Interviewer: A histidine stands out on this target, an amidase from an unclassified Mycobacterium, lying between an isoleucine and a proline in a site made of loops.

The target: MTRKHLVWLALGVLVLAGCSTSRPSAGVGAPSVSMSATAPAGPVSGNQVNIDEFAFVPLTLTVAAGTTVTWTNHDEEPHTVAASDGSFRSPGMGTGGTFSHTFSAPGKFDYICSIHPMMHGTVVVTS

The starting minibinder: QDEIMSEEELEELIDEYKQYALNLIKSGKYDMSKEEIKNFKLSINRLIKKVKRLYKKTRSKKAIKKKFKKFFQ

Structure prediction before any mutation:
Amino acid sequence: MTRKHLVWLALGVLVLAGCSTSRPSAGVGAPSVSMSATAPAGPVSGNQVNIDEFAFVPLTLTVAAGTTVTWTNHDEEPHTVAASDGSFRSPGMGTGGTFSHTFSAPGKFDYICSIHPMMHGTVVVTS
Amino acid sequence: QDEIMSEEELEELIDEYKQYALNLIKSGKYDMSKEEIKNFKLSINRLIKKVKRLYKKTRSKKAIKKKFKKFFQ
């Protein structure tokens, strides 16, 4: 079958897998006894956005000022996080890739994936 | 028990979604760099490969349409 679709197939990007593995023991919950004199008051687990099936989850994340938010890509496709106001912009994140941004000031920060612009999300930062 | 998609229907649906994707780029609504456009097009090619693989397995019209809808929504 001769179809115009074959034009799209010429774009192959060769990804080389010759990475030296960093240890998965980077699950580094090094059980070194927490010697902190101060336990964190709240968990940081609500500061993450997962990218899955071309969606940011949760769609809207609310955090306090000073919080670092981490995006993790679970899709095969690369994704980015690009603020609509230009205040932050990730590089491309491959599968398992992450991007973090610290939100210092209160506000509403809408963002998209710059590769798949129908994908959108929001971080709401409270005082 | 879903309706069976013919090969001609598959190609027409692929063409429709390719054109929809091109129209997203041409609309100018999204300020995409050349590299971002390239990566979007690669994502479309990957989706089409997955759709063709799924078609060989099931030929289900419902399953094929769902695969495209999930990507674009």
């Amino acid at each position: 079958m001769t179809r115009k679709h074959l034009v799209w197939l010429a774009l192959g990007v060769l990804v080389l897998a010759g990475c030296s593995t960093s240890r998965p023991s980077a699950g580094v919950g090094a059980p070194s006894v927490s010697m902190s004199a101060t336990a964190p008051a709240g968990p940081v687990s609500g500061n993450q956005v997962n990218i899955d099936e071309f969606a940011f989850v949760p769609l809207t994340l609310t955090v306090a000022a000073g919080t670092t938010v981490t995006w993790t890509n679970h899709d095969e496709e690369p994704h980015t996080v690009a603020a609509s106001d230009g205040s932050f912009r990730s590089p491309g994140m491959g599968t398992g890739g992450t991007f973090s941004h610290t939100f210092s000031a209160p506000g509403k920060f809408d963002y998209i994936c710059s590769i798949h612009p129908m994908m959108h999300g929001t971080v709401v930062v409270t005082s | 028990q879903d309706e069976i998609m013919s090969e001609e229907e598959l190609e027409e649906l692929i063409d429709e979604y390719k054109q929809y994707a091109l129209n997203l780029i041409k609309s100018g609504k999204y300020d995409m760099s050349k590299e971002e456009i390239k990566n979007f097009k690669l994502s479309i090619n990957r989706l089409i490969k997955k759709v063709k693989r799924l078609y060989k397995k099931t030929r289900s019209k419902k399953a094929i349409k769902k695969k495209f809808k999930k990507f674009f929504q």

How does it sit?

Designer: Its second helix crosses the target's His116 and reaches the acidic Glu76 and Glu77, while its third meets Glu53 and Phe54. All structures and outcomes here are computed, not measured.

Interviewer: Every mutation is in the binder. Take asparagine 39 to glutamate with lysine 69 to arginine. Asn39 grazes the target's Ile115; Lys69 has no lasting contact. Better, worse or a tie?

Designer: Far better, by prediction, so both carry forward. The binder shifts and Glu39 rests against the target's Pro78, while Arg69 stays free. The longer reach at 39 may help, but neither mutation is isolated.

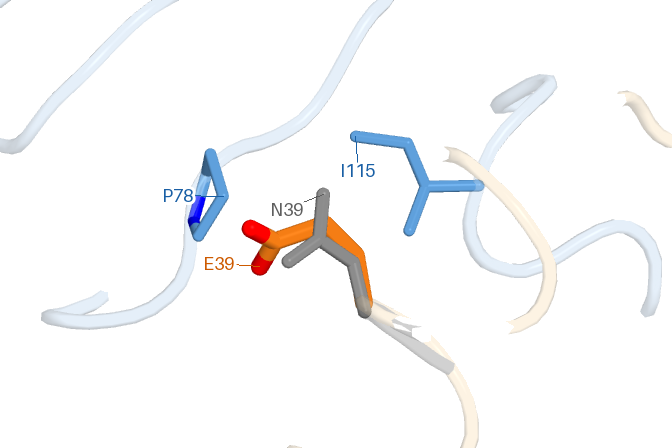
Asparagine 39 to glutamate near the target's Pro78 and Ile115, with the old side chain gray, the new orange and the target blue. Only one of the repeated predictions is pictured each time, with dashes for its possible hydrogen bonds; the discussion ignores those that don't recur across predictions.

Interviewer: Leucine 22 to tyrosine, with arginine 46 to alanine? Leu22 is off the interface; Arg46 forms salt bridges with the target's Glu76 and Glu77. Is stronger binding predicted?

Designer: No, it appears weaker than the best design so far. Neither new residue holds the target, and losing a positive charge beside two carboxylates is the likely cost.

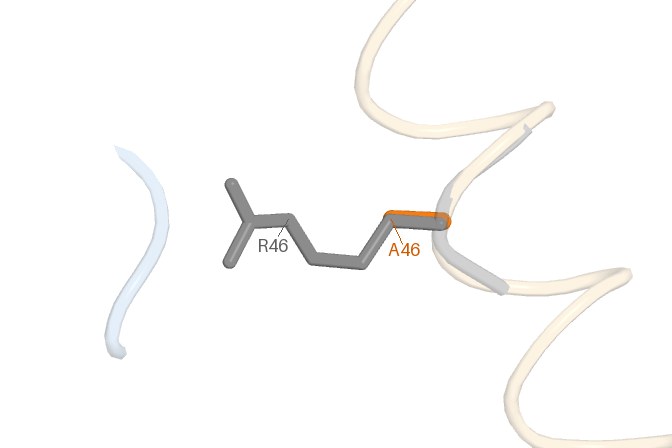
Arginine 46 to alanine, with no target residue close enough to draw.

Interviewer: Methionine 32 to phenylalanine, with glutamate 39 to glutamine? They lie against the target's Pro117 and Pro78, respectively. Worth keeping?

Designer: Not especially; predicted binding barely changes, so they are dropped. Phe32 still covers Pro117, and Gln39 brushes Pro78 and Ile115. Charge at 39 may be dispensable, unless the effects cancel.

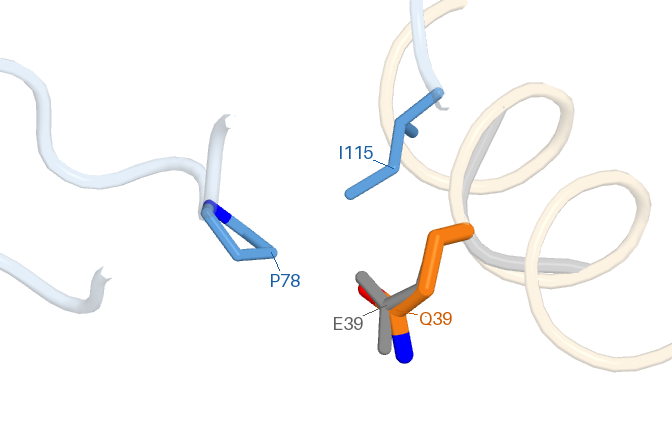
Glutamate 39 to glutamine near the target's Pro78 and Ile115.

Interviewer: How would you rate methionine 32 to tyrosine alone, at that same Pro117 contact?

Designer: Far worse in the prediction, with no reliable placement of the binder. Tyrosine adds only a hydroxyl to phenylalanine, and the contacts don't explain the difference.

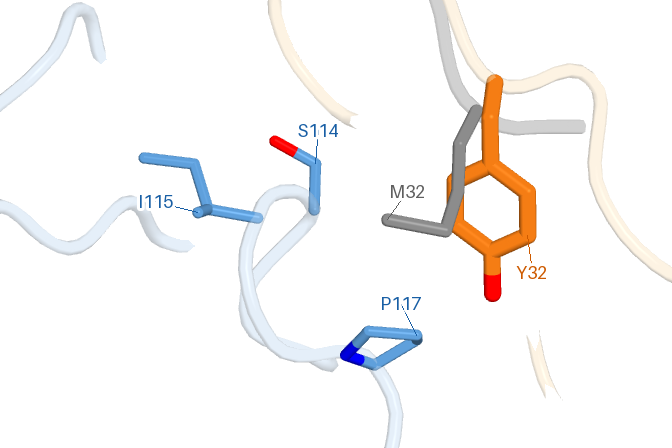
Methionine 32 to tyrosine near the target's Ser114, Ile115 and Pro117.

Interviewer: Glutamate 39 to valine, with phenylalanine 40 to leucine? Glu39 meets the target's Pro78, and Phe40 its His116 and Met118. Should this bind more strongly?

Designer: No, it is predicted to bind far more weakly, and its position is uncertain. Leucine may cover less than the ring, and valine suits helices poorly; either could matter.

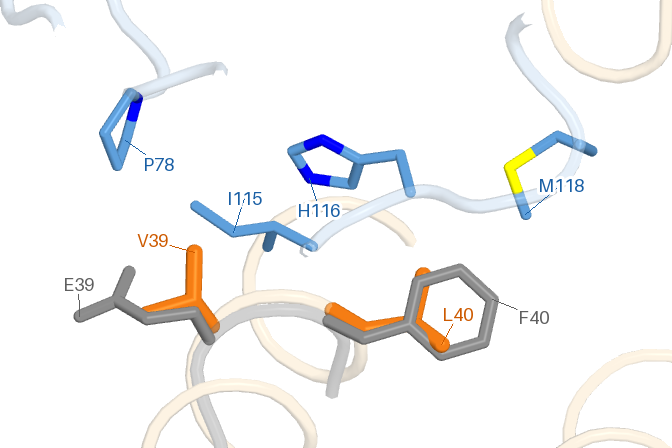
Glutamate 39 to valine and phenylalanine 40 to leucine near the target's Pro78, Ile115, His116 and Met118.

Interviewer: Asparagine 45 to glutamate, with glutamine 73 to leucine? Asn45 has no steady partner; Gln73 hydrogen-bonds to the target's Phe54 backbone. Would you adopt them?

Designer: No, predicted binding declines. The binder moves, and neither new residue engages. Leucine's side chain cannot hydrogen-bond, which may explain it.

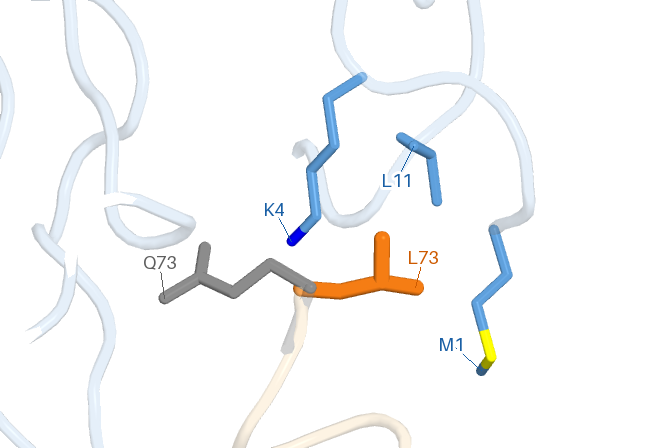
Glutamine 73 to leucine, with the target's Met1, Lys4 and Leu11.

Interviewer: Tyrosine 30 to arginine, with glutamate 36 to aspartate? Tyr30 leans on the target's Pro117. Glu36 pairs with its Arg89, hydrogen-bonds to Ser114 and touches Ile115. Your verdict?

Designer: Worse, as modelled. Asp36 keeps those partners, but Arg30 leaves Pro117. The binder shifts, with Phe40 reaching Pro117 and Arg46 losing its packing against the target's glutamates. The missing ring or the shorter acid could be responsible.

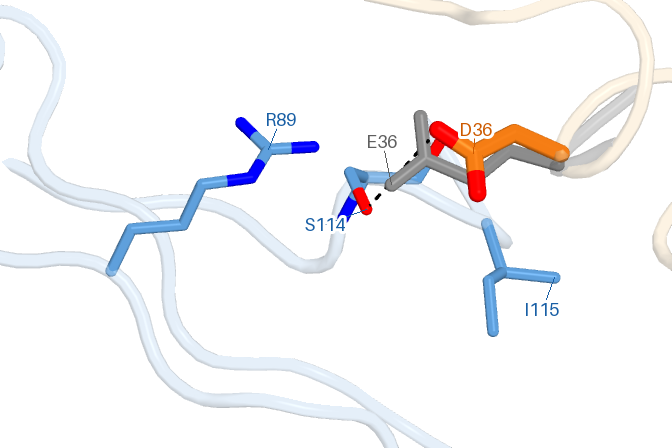
Glutamate 36 to aspartate near the target's Arg89, Ser114 and Ile115.

Interviewer: Phenylalanine 40 to isoleucine, with serine 43 to arginine? Phe40 covers the target's His116 and Met118, and Ser43 hydrogen-bonds to His116. Is tighter binding expected?

Designer: No, far weaker, with no dependable predicted arrangement. Arginine may crowd the histidine, or the ring may be missed again.

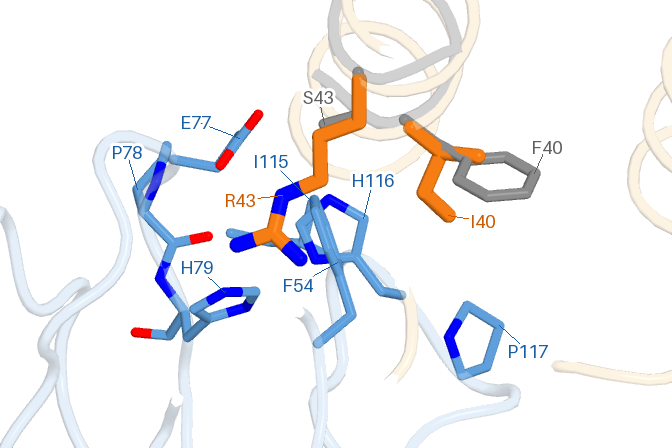
Phenylalanine 40 to isoleucine and serine 43 to arginine near target residues including Phe54, Ile115 and His116.

Interviewer: Aspartate 15 to histidine, away from the interface, with glutamine 73 to lysine, at the bond to the target's Phe54 backbone. Worth adopting?

Designer: Not really; computed binding is comparable, so neither stays. His15 makes no contact, while Lys73 keeps the bond and touches the target's Ala55. Either polar residue seems adequate at 73.

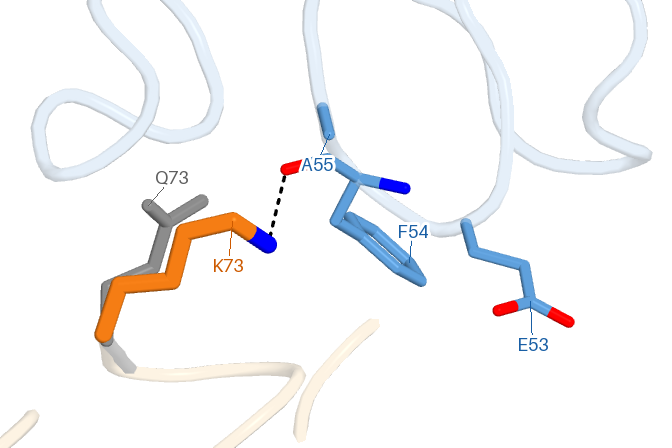
Glutamine 73 to lysine near the target's Glu53, Phe54 and Ala55.

Interviewer: Glutamate 36 to isoleucine, with asparagine 45 to aspartate? Glu36 holds the target's Arg89, Ser114 and Ile115; Asn45 holds nothing. Where does this mutant land?

Designer: It is predicted to be far worse, without a trustworthy placement. Isoleucine offers neither salt bridge nor hydrogen bond, a plausible cause, though Asp45 might contribute.

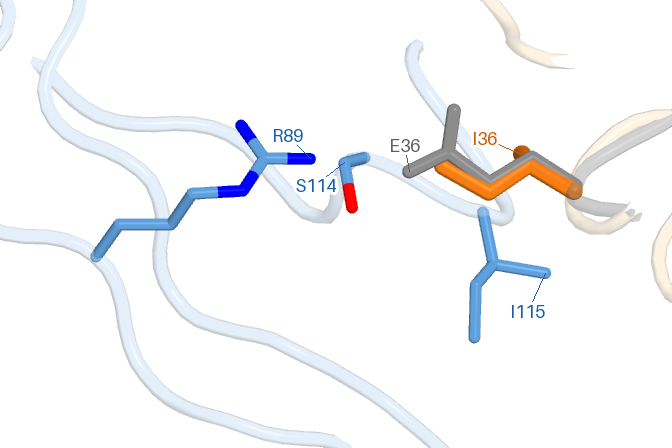
Glutamate 36 to isoleucine near the target's Arg89, Ser114 and Ile115.

Interviewer: And glutamate 36 to glutamine alone, facing the same partners? Is it predicted to bind more strongly?

Designer: No, far more weakly, and the model cannot seat it confidently. Glutamine keeps the length and can hydrogen-bond, which points to the negative charge opposite Arg89 as important.

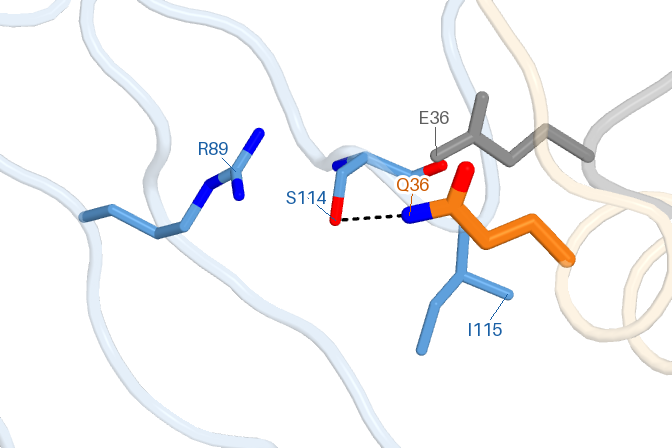
Glutamate 36 to glutamine near the target's Arg89, Ser114 and Ile115.

Interviewer: Leucine 24 to methionine, with methionine 32 to arginine? Leu24 has no regular contact; Met32 rests on the target's Pro117. Worth keeping?

Designer: Yes, predicted binding improves, and this becomes the best design so far. Met24 reaches the target's Pro117 and Met118. Arg32 lies against Ser114 and Pro117 and hydrogen-bonds to the Ile115 backbone. Either gain might offset Arg46 loosening from Glu76 as the binder shifts.

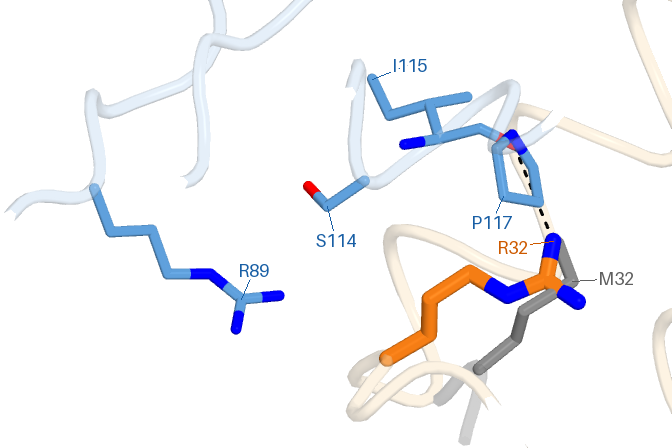
Methionine 32 to arginine near the target's Arg89, Ser114, Ile115 and Pro117.

Interviewer: From there, arginine 32 to tryptophan, replacing those Ser114, Ile115 and Pro117 contacts. Better, worse or level?

Designer: Better, by prediction, and it carries forward. Trp32 covers Pro117 and hydrogen-bonds to the backbone of both Ser114 and Ile115. Arg46 regains its packing on Glu76, though Met24 leaves Pro117 and Phe40 leaves Ile115. A ring with a suitably placed donor probably fits this loop.

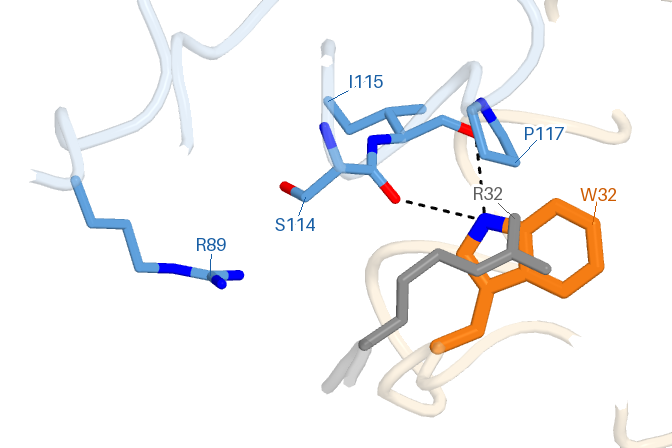
Arginine 32 to tryptophan near the target's Arg89, Ser114, Ile115 and Pro117.

Interviewer: Glutamate 36 to aspartate, with phenylalanine 72 to leucine? Glu36 still holds the target's Arg89, Ser114 and Ile115; Phe72 skims its Met118. Is stronger binding expected?

Designer: No, predicted binding is far weaker. Asp36 retains its partners and Met24 gains contact with Met118, but Leu72 disengages and Trp32 loses both backbone bonds. The shorter acid may pull the binder out of position, though Leu72 could contribute.

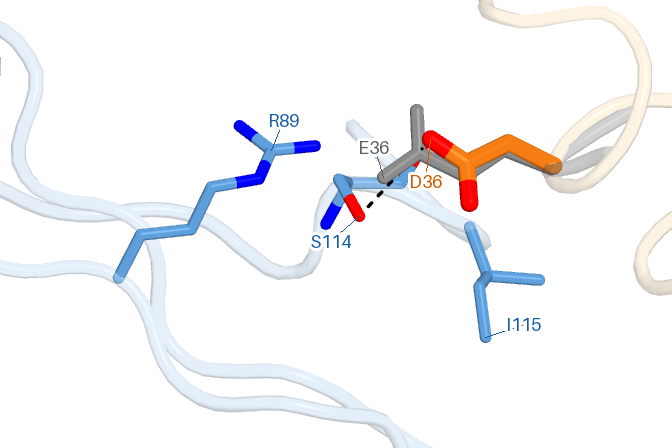
Glutamate 36 to aspartate near the target's Arg89, Ser114 and Ile115.

Interviewer: Phenylalanine 40 to methionine, with phenylalanine 71 to tyrosine? Both touch the target's Met118; Phe40 also meets His116, and Phe71 meets Phe54. Would you keep them?

Designer: No, modelled binding declines. Met40 moves to Ile115 and Pro117, and Tyr71 retains only Phe54. The binder's Tyr17 and Tyr20 reach Met118, but Tyr30, Trp32 and Glu36 each lose a contact. The original rings apparently seat it better.

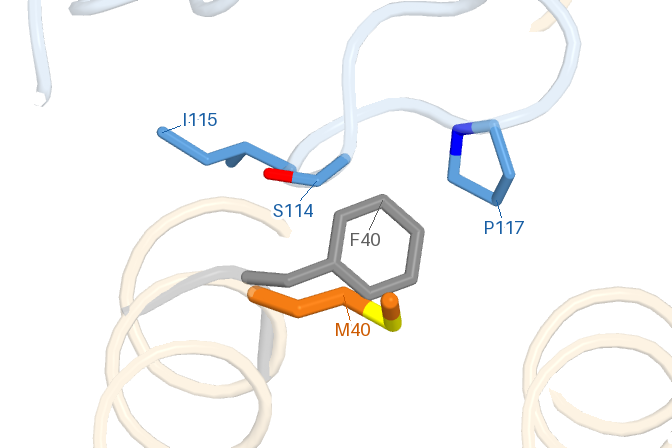
Phenylalanine 40 to methionine near the target's Ser114, Ile115 and Pro117.

Interviewer: How does glutamate 39 to proline rate? Glu39 now lies against the target's Pro78 and Ile115.

Designer: Worse, in the prediction. Pro39 keeps only Ile115, Trp32 loses its Ser114 bond, and Arg46 loosens from Glu76. Proline has little reach and probably distorts the helix.

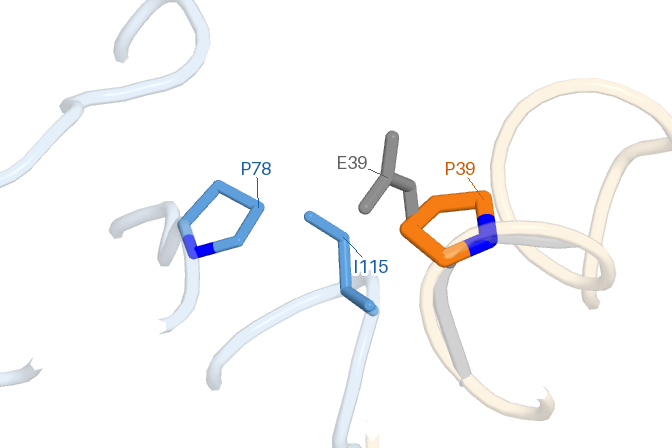
Glutamate 39 to proline near the target's Pro78 and Ile115.

Interviewer: Which design comes out best?

Designer: The one with Met24, Trp32, Glu39 and Arg69, predicted to bind far better than the start, with a confidently modelled interface.

Its sequence: QDEIMSEEELEELIDEYKQYALNMIKSGKYDWSKEEIKEFKLSINRLIKKVKRLYKKTRSKKAIKKKFRKFFQ

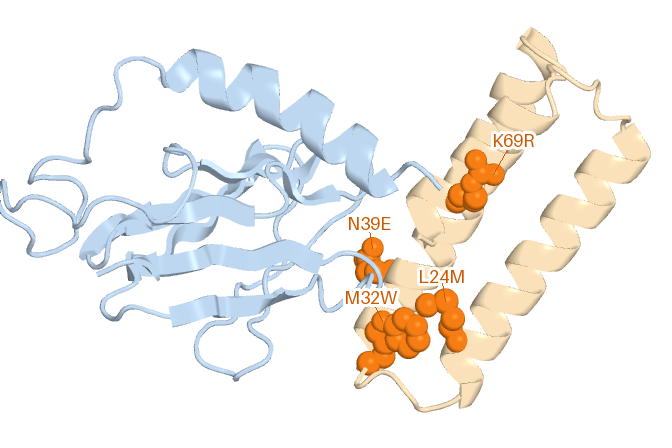
The final complex, target pale blue and binder pale orange, with side chains that differ from the start as orange spheres.

Interviewer: What does this target want from a binder?

Designer: Single mutations give the clearest lessons: the predictions favor glutamate at binder position 36, opposite the target's Arg89, and tryptophan at 32, covering Pro117 and bonding to the neighboring backbone. They disfavor glutamine at 36, tyrosine at 32 and proline at 39, where a long polar side chain suits Pro78.

Paired mutations suggest keeping Tyr30 on the target's Pro117, Phe40 and Phe71 around its Met118, a small Ser43 at His116, and a hydrogen-bonding residue at 73. They also caution against shortening the acid at 36 or removing Arg46, which joins Lys50 in facing the target's Glu76 and Glu77. Like Lys50, the binder's Lys70 goes untested, but forms a modelled salt bridge, in its case with Glu53.